# A minibinder against a polyketide cyclase/dehydrase

Target, a polyketide cyclase/dehydrase: MKEVRTEIEINAPPERVWQLLTDFASFPLWNPFIRKASGEPRKGAQLEVYLQPSGAKGMTFRPKVLKAEPARELRWLGHFLIPGLFDGEHIFTIEPLGAGRVRFVQREIFTGILVPLFVRWLGKDTRRGFEEMNRALKLRAEH

Starting design, a 77-residue minibinder: LDMFEMLSKKDKKHAIKAIKKLIKKLKKSGSNSPHAQNLIYALKQILSSLKQMLADEGDDDDDDLDDDDDDDDDDDD

Co-folded model of the target and the binder:
């Protein structure tokens, strides 16, 4: 099991951050990590997402939404081929800080028997992608 | 597939060896669960795909030395 966790403070209300996070059609315009996304941000929905950190090749995943709590949490889980080979749980958390501010937490939990094979690549590229997305989301949400 | 494609030729060869070891571990653990059998099957398909990718990448020295010099799975005992 491998986890990547990042956070950033955003000077915007939770509802604003949620609106940007769930407007998947706009992702190609601003999101430097999740370059495309489609589907409904609703529990049980099947999504299609194209992830490409800067400096790396992109990958397409078709995760299922596990949780979509407005202005609080969006969570999805994808697997490569079958569960247990290589699974990724992506978690976006919006923590209200008061006064129109949030802490935006982005996590990925990798599980499966193939994870040790890719641990070096997954950790570095994923963290870079999260940090780039976090900064872009902050910029767009605050302006 | 996509995530294996981003590996260099050397990393693909390392992945082949690591996947062979994982298959041996799953077999030796003695688990006959349907999930373990599905994992072994999926790993074997990934092995086949990696070998095909190396063959398709050209101008590697035909990689016969790497493929032919593997112990050809005679440790399945």
């Amino acid at each position: 099991m491998k986890e990547v966790r990042t956070e950033i403070e955003i000077n915007a209300p939770p509802e604003r951050v949620w609106q940007l996070l769930t407007d998947f059609a706009s992702f190609p315009l601003w999101n430097p990590f999740i370059r495309k996304a489609s589907g409904e941000p609703r529990k049980g929905a099947q999504l299609e997402v194209y992830l490409q950190p800067s400096g790396a090749k992109g990958m397409t995943f078709r995760p299922k939404v596990l949780k979509a709590e407005p202005a609080r949490e969006l969570r999805w889980l994808g697997h490569f081929l079958i569960p247990g080979l290589f699974d990724g749980e992506h978690i976006f958390t919006i923590e209200p800080l008061g006064a129109g501010r949030v802490r935006f937490v982005q996590r990925e939990i990798f599980t499966g028997i193939l994870v040790p094979l890719f641990v070096r690549w997954l950790g570095k590229d994923t963290r870079r992608g999260f940090e780039e997305m976090n900064r872009a989301l902050k910029l767009r949400a605050e302006h | 597939l996509d995530m294996f494609e981003m590996l260099s030729k050397k990393d693909k060869k390392h992945a082949i060896k690591a996947i062979k070891k994982l298959i041996k571990k799953l077999k030796k653990s003695g688990s006959n669960s349907p999930h373990a059998q599905n994992l072994i099957y999926a790993l074997k398909q990934i092995l086949s795909s990696l070998k095909q990718m190396l063959a398709d990448e050209g101008d590697d020295d035909d990689d016969d030395l790497d493929d032919d010099d593997d112990d050809d799975d005679d440790d399945d005992d």

The site on the target is mostly nonpolar. One loop presents F80, L81, I82, P83, G84, L85 and F86, while another, at I113, leads into a helical stretch bearing L114, P116, L117, F118, R120 and W121. The strand residue M59 and the loop residue K57 complete the surface.

All structures and outcomes here are computed: a prediction, not an experiment, decides each comparison. Every variant is compared with the template, the best design up to that point. The first template is the starting design, which has an N-terminal loop, two helices and an acidic tail. It cannot be placed reliably on the target, so its contacts are unknown.

## F4L+E5D+A42L

The binder's F4 and E5 lie in the N-terminal loop and A42 in helix 2, none with a known partner. With these substitutions, the design is likely a poorer binder than the template. Its position remains uncertain, and the lost aromatic ring, shorter acid and added helical bulk cannot yet be judged separately.

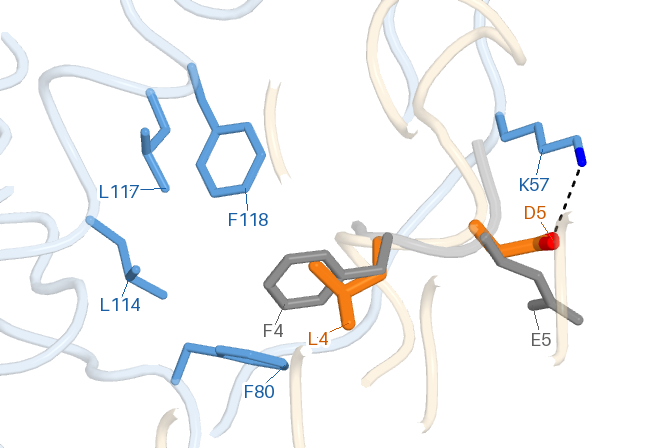
F4L and E5D with target K57, F80, L114, L117 and F118; old side chains are gray, new ones orange and target residues blue. In every panel, a dashed line is a polar contact in that particular model; the text goes by what most predictions agree on, which may be fewer bonds.

## H35K+Q37K+N38S

These substitutions add positive charge to binder helix 2 and shorten one polar side chain. Predicted affinity for the target stays put. No dependable binding mode emerges, perhaps because new lysines offer little to a largely nonpolar site.

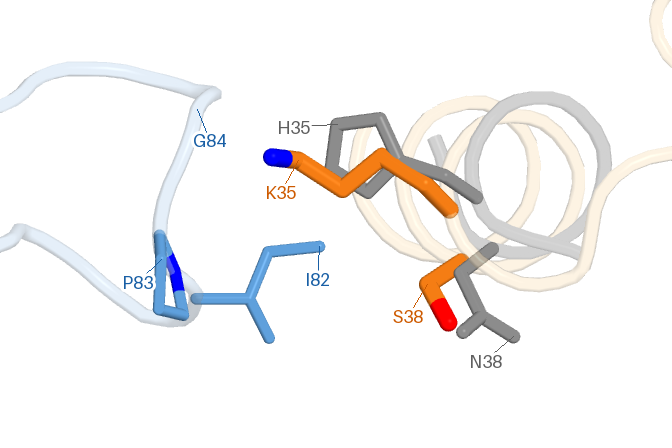
H35K and N38S with target I82, P83 and G84.

## A15I

A15 presents only a methyl group from binder helix 1. Once it becomes isoleucine, binding is expected to decrease relative to the template. No contacts can be assigned, but a larger, β-branched side chain may crowd a tight space or suit the helix less well than alanine.

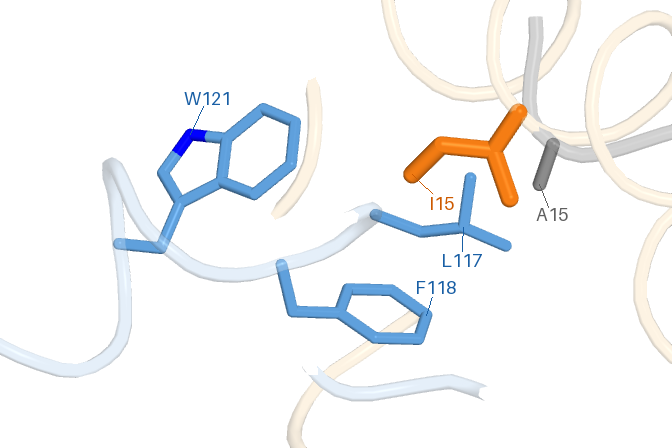
A15I with target L117, F118 and W121.

## F4G

This substitution removes the side chain from binder loop position 4 altogether. It is predicted to impair binding. The complex stays ill-defined, though the change stands alone this time and suggests that the phenylalanine supplies useful nonpolar surface.

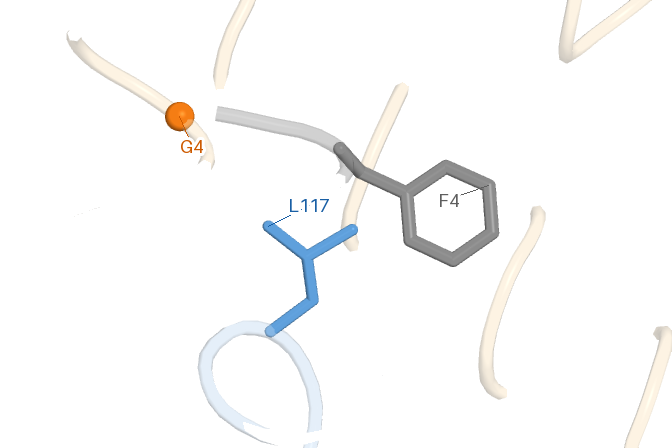
F4G with target L117, the old binder superimposed on the new pose.

## L43V

Valine replaces the leucine at position 43 in binder helix 2. The result is likely a poorer binder than the template. Without a reliable placement the cause is unclear, but valine has both a shorter reach and a lower helix propensity.

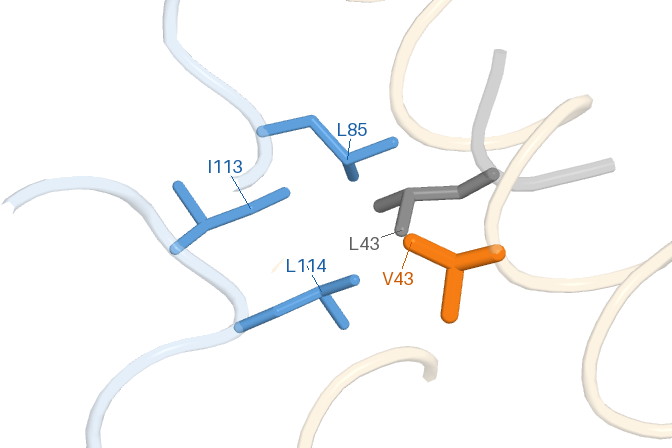
L43V with target L85, I113 and L114.

## D11Y

Here an acid in binder helix 1 gives way to an aromatic side chain. Affinity will probably stay where it is. The variant finds no settled position, so it says little about which chemistry this residue would need in a formed interface.

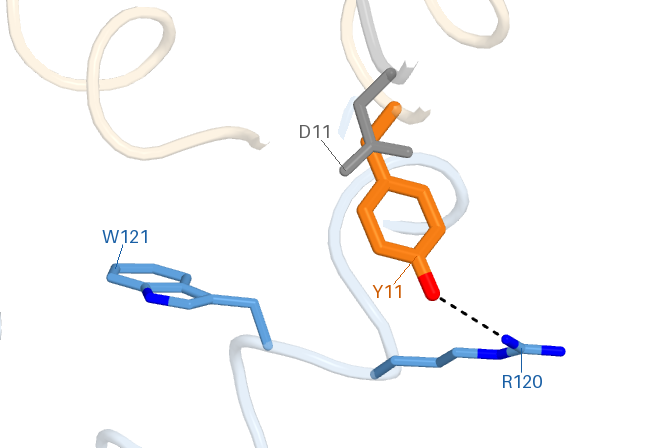
D11Y with target R120 and W121.

## L39K

L39, a nonpolar residue of binder helix 2, becomes a charged lysine. Binding is expected to stay level with the template. Since neither design docks convincingly, this is weak evidence that the leucine is dispensable.

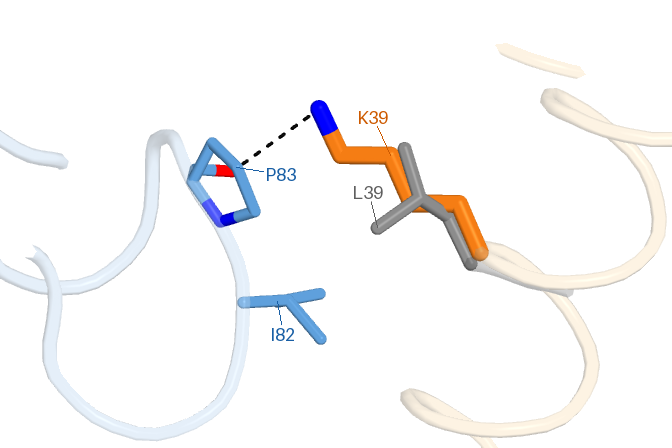
L39K with target I82 and P83, the old binder superimposed on the new pose.

## F4V

Valine keeps binder position 4 nonpolar but makes it smaller and branched. The substitution is predicted to weaken binding. Contacts again cannot be read, yet together with F4G the result suggests that a small hydrophobic group cannot stand in for the ring.

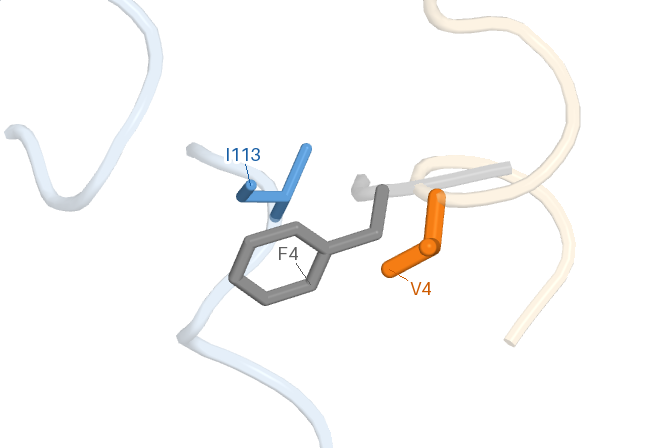
F4V with target I113, the old binder superimposed on the new pose.

## L22I

In binder helix 1, L22 is exchanged for its isomer. The variant is likely on par with the template. It still lacks a defined placement, and moving a branch point changes neither size nor polarity much.

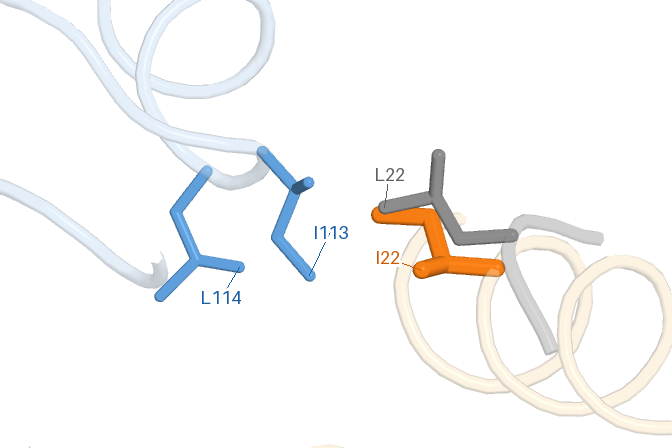
L22I with target I113 and L114.

## E5D

The shortening of the acid in the binder's N-terminal loop now appears alone. Predicted affinity holds steady, with the binding mode still unresolved. The decline with F4L+E5D+A42L therefore more plausibly comes from one or both of the other substitutions.

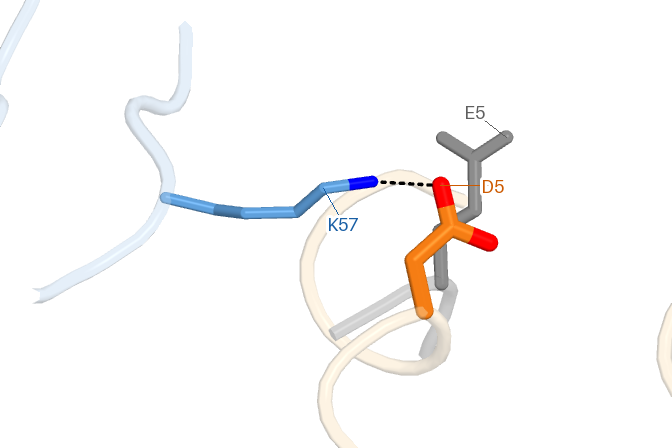
E5D with target K57.

## L7R

L7, late in the binder's N-terminal loop, trades its hydrocarbon side chain for a cationic one. Binding is expected to fall below that of the template. No trustworthy contacts explain this, although a charge would be costly to bury against a nonpolar surface.

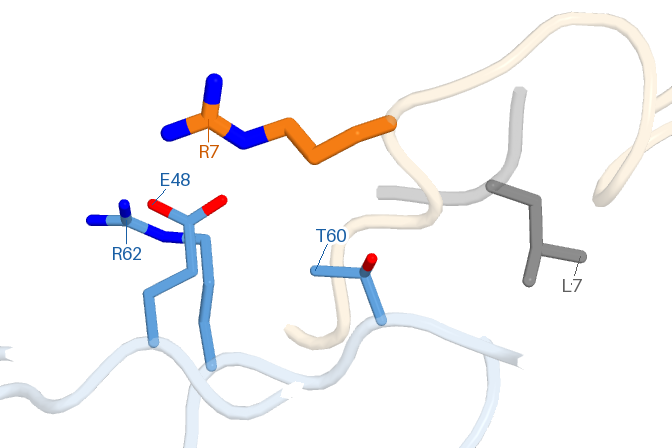
L7R with target E48, T60 and R62, the old binder superimposed on the new pose.

## L1A+F4L+L43R

This variant trims L1 and F4 in the binder's loop and puts a charge at L43 in helix 2. The combination is predicted to impair binding. It gives no dependable complex and isolates no cause, but it agrees with the earlier losses at positions 4 and 43.

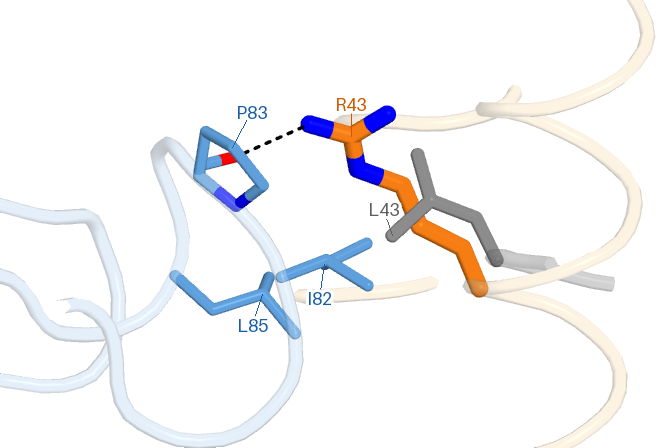
L43R with target I82, P83 and L85, the old binder superimposed on the new pose.

## M3F+F4E+A18V

The binder's loop gains a ring at position 3 and an acid in place of the ring at 4, while A18 in helix 1 grows to valine. This is likely a poorer binder than the template, and its placement is uncertain. Losing F4 could account for the result, so little can be concluded about positions 3 and 18.

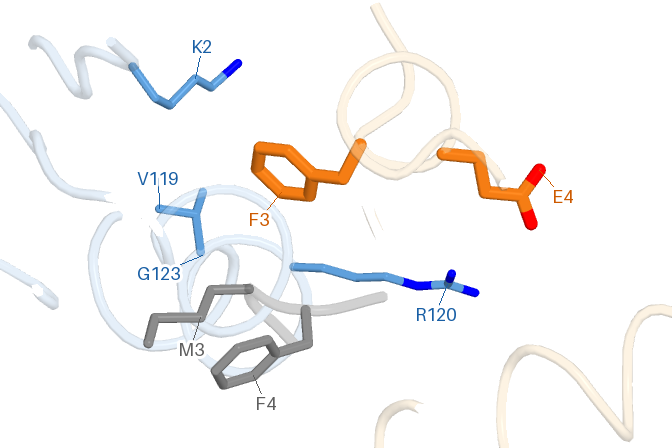
M3F and F4E with target K2, V119, R120 and G123, the old binder superimposed on the new pose.

## L26M

L26, toward the end of binder helix 1, becomes a more flexible methionine. Affinity will probably be unchanged. The complex is no better defined, and the two side chains may simply be too alike to make a difference.

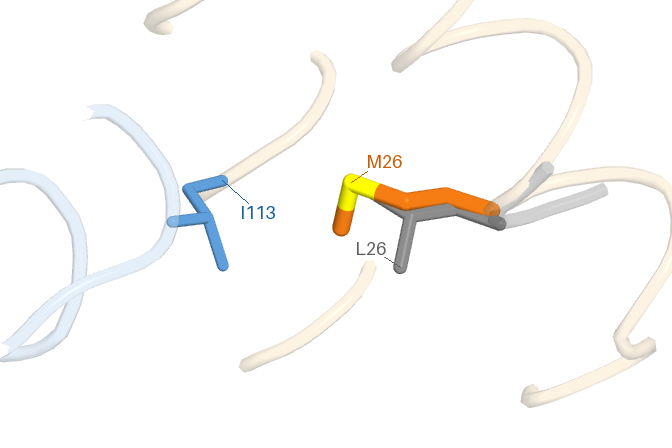
L26M with target I113.

## L7F

The leucine at binder loop position 7, with no known partner, becomes aromatic. Binding is expected to increase relative to the template. The binder now takes a well-defined position, with F7 resting against the target's F118. A broad ring probably covers this nonpolar surface better than leucine does, which also fits the poorer prediction for arginine. L7F becomes the template.

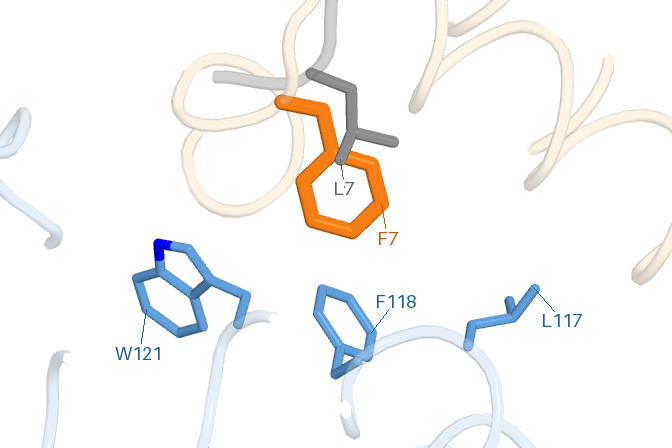
L7F with target L117, F118 and W121.

## M3L

In the new template, the binder's M3 lies against the target's M59, F80, F86 and F118. Leucine here is predicted to leave binding much as it is. L3 meets the same residues, which suggests that this hydrophobic cluster accepts either medium-sized nonpolar side chain. The template keeps M3.

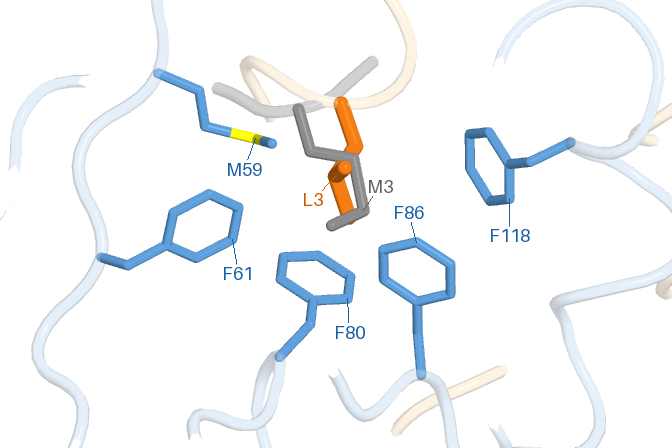
M3L with target M59, F61, F80, F86 and F118.

## A18Y

A18, in binder helix 1, only grazes the target's L117. With tyrosine in its place, the design is likely a far better binder than the template.

Y18 lies against the target's P116 and L117 and forms a hydrogen bond to the backbone of I113. Neighbors on the binder helix also engage, A15 with L117 and L22 with I113. Tyrosine seems to span a gap that alanine leaves open, covering nonpolar surface with its ring while its hydroxyl reaches a polar partner. The valine tried earlier, alongside other changes, offers neither that reach nor a hydroxyl. The template now carries L7F+A18Y.

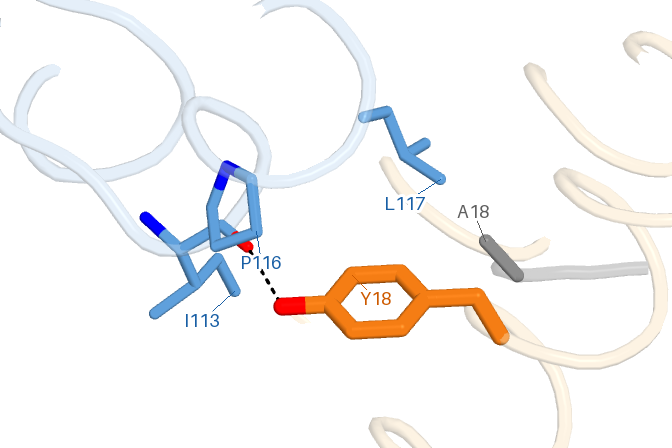
A18Y with target I113, P116 and L117.

## A15L+I19T+L43Y

On binder helix 1, A15 touches the target's L117, and I19 touches L114 and L117. From helix 2, L43 meets the target's L85, I113 and L114. With all three substituted, predicted affinity drops sharply.

The binder loses its defined position. Leucine may crowd position 15, threonine makes position 19 smaller and more polar, and tyrosine may be too bulky at 43. No single substitution can be blamed, although A15I and L43V have already suggested that two of these positions are sensitive. The template is unchanged.

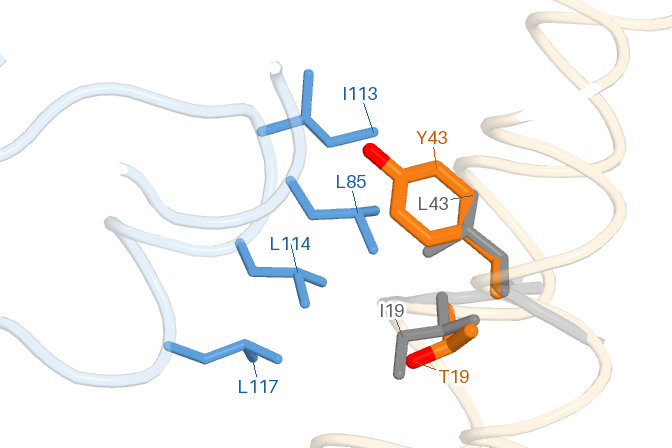
L43Y and I19T with target L85, I113, L114 and L117, the variant superimposed on the template's pose.

## L22A+N38S+A42H

The binder's L22 rests on the target's I113. In helix 2, N38 just brushes the target's I82, and A42 lightly touches L81, I82 and L85. With these substitutions together, binding is expected to increase relative to the template.

H42 now lies firmly against I82 and L85, while A22 only skims I113 and S38 stays at the edge of I82. Elsewhere the binder's Y18 settles onto I113 and its H35 onto P83, and its I46 loses contact with L81. The histidine ring may fill space beside the target loop, and the smaller residue 22 may make room for Y18, but neither effect is isolated. All three substitutions are carried forward.

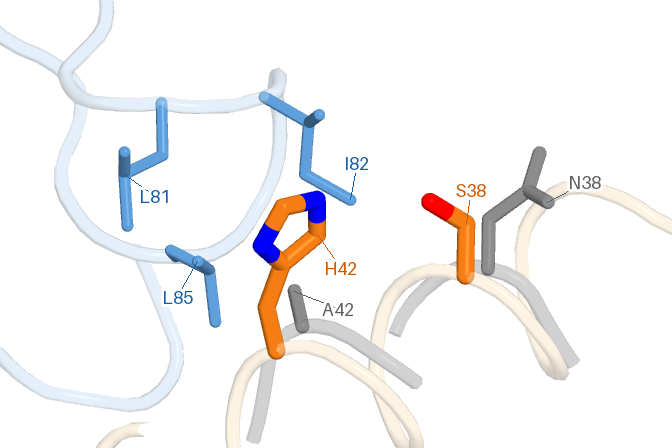
A42H and N38S with target L81, I82 and L85.

## The resulting design

The best design overall is L7F+A18Y+L22A+N38S+A42H: LDMFEMFSKKDKKHAIKYIKKAIKKLKKSGSNSPHAQSLIYHLKQILSSLKQMLADEGDDDDDDLDDDDDDDDDDDD

It is predicted to bind far better than the starting design, and its interface is modelled with confidence.

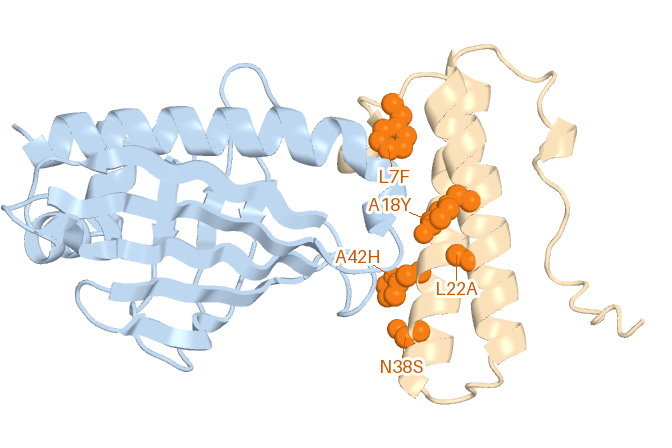
The whole final complex, with the target pale blue, the binder pale orange and side chains that differ from the start as orange spheres.

## What this target wants from a binder

The predictions favor broad nonpolar coverage with a few well-placed polar groups. In the binder's N-terminal loop, L1 meets the target's F80, M3 meets F80, F86 and F118, F4 meets F118, and F7 meets L117, F118 and W121. Phenylalanine is preferred at 4 and 7, and either methionine or leucine serves at 3.

On helix 1, the largest single predicted gain comes from tyrosine at 18, which covers the target's I113, P116 and L117 and hydrogen-bonds to the I113 backbone. A small alanine at 15 and a nonpolar isoleucine at 19 also meet L117, with the latter reaching L114. The binder's D11 forms a salt bridge with R120 and lies against W121.

Helix 2 holds the target loop around P83. The binder's H35 rests on P83 and hydrogen-bonds to its backbone, L39 covers I82, G84, L85 and I113, H42 lies on I82 and L85, and L43 bridges L85 and I113. Leucine is the favored choice at 43, while histidine at 42 has support only in combination. Substitutions at 11, 35 and 39 appear neutral only in designs without a defined interface, so these positions should not be assumed free to vary.

The predictions argue against removing the ring at 4, placing a positive charge at 7, enlarging 15 or shortening 43, and against changing the closely packed positions 15, 19 and 43 together.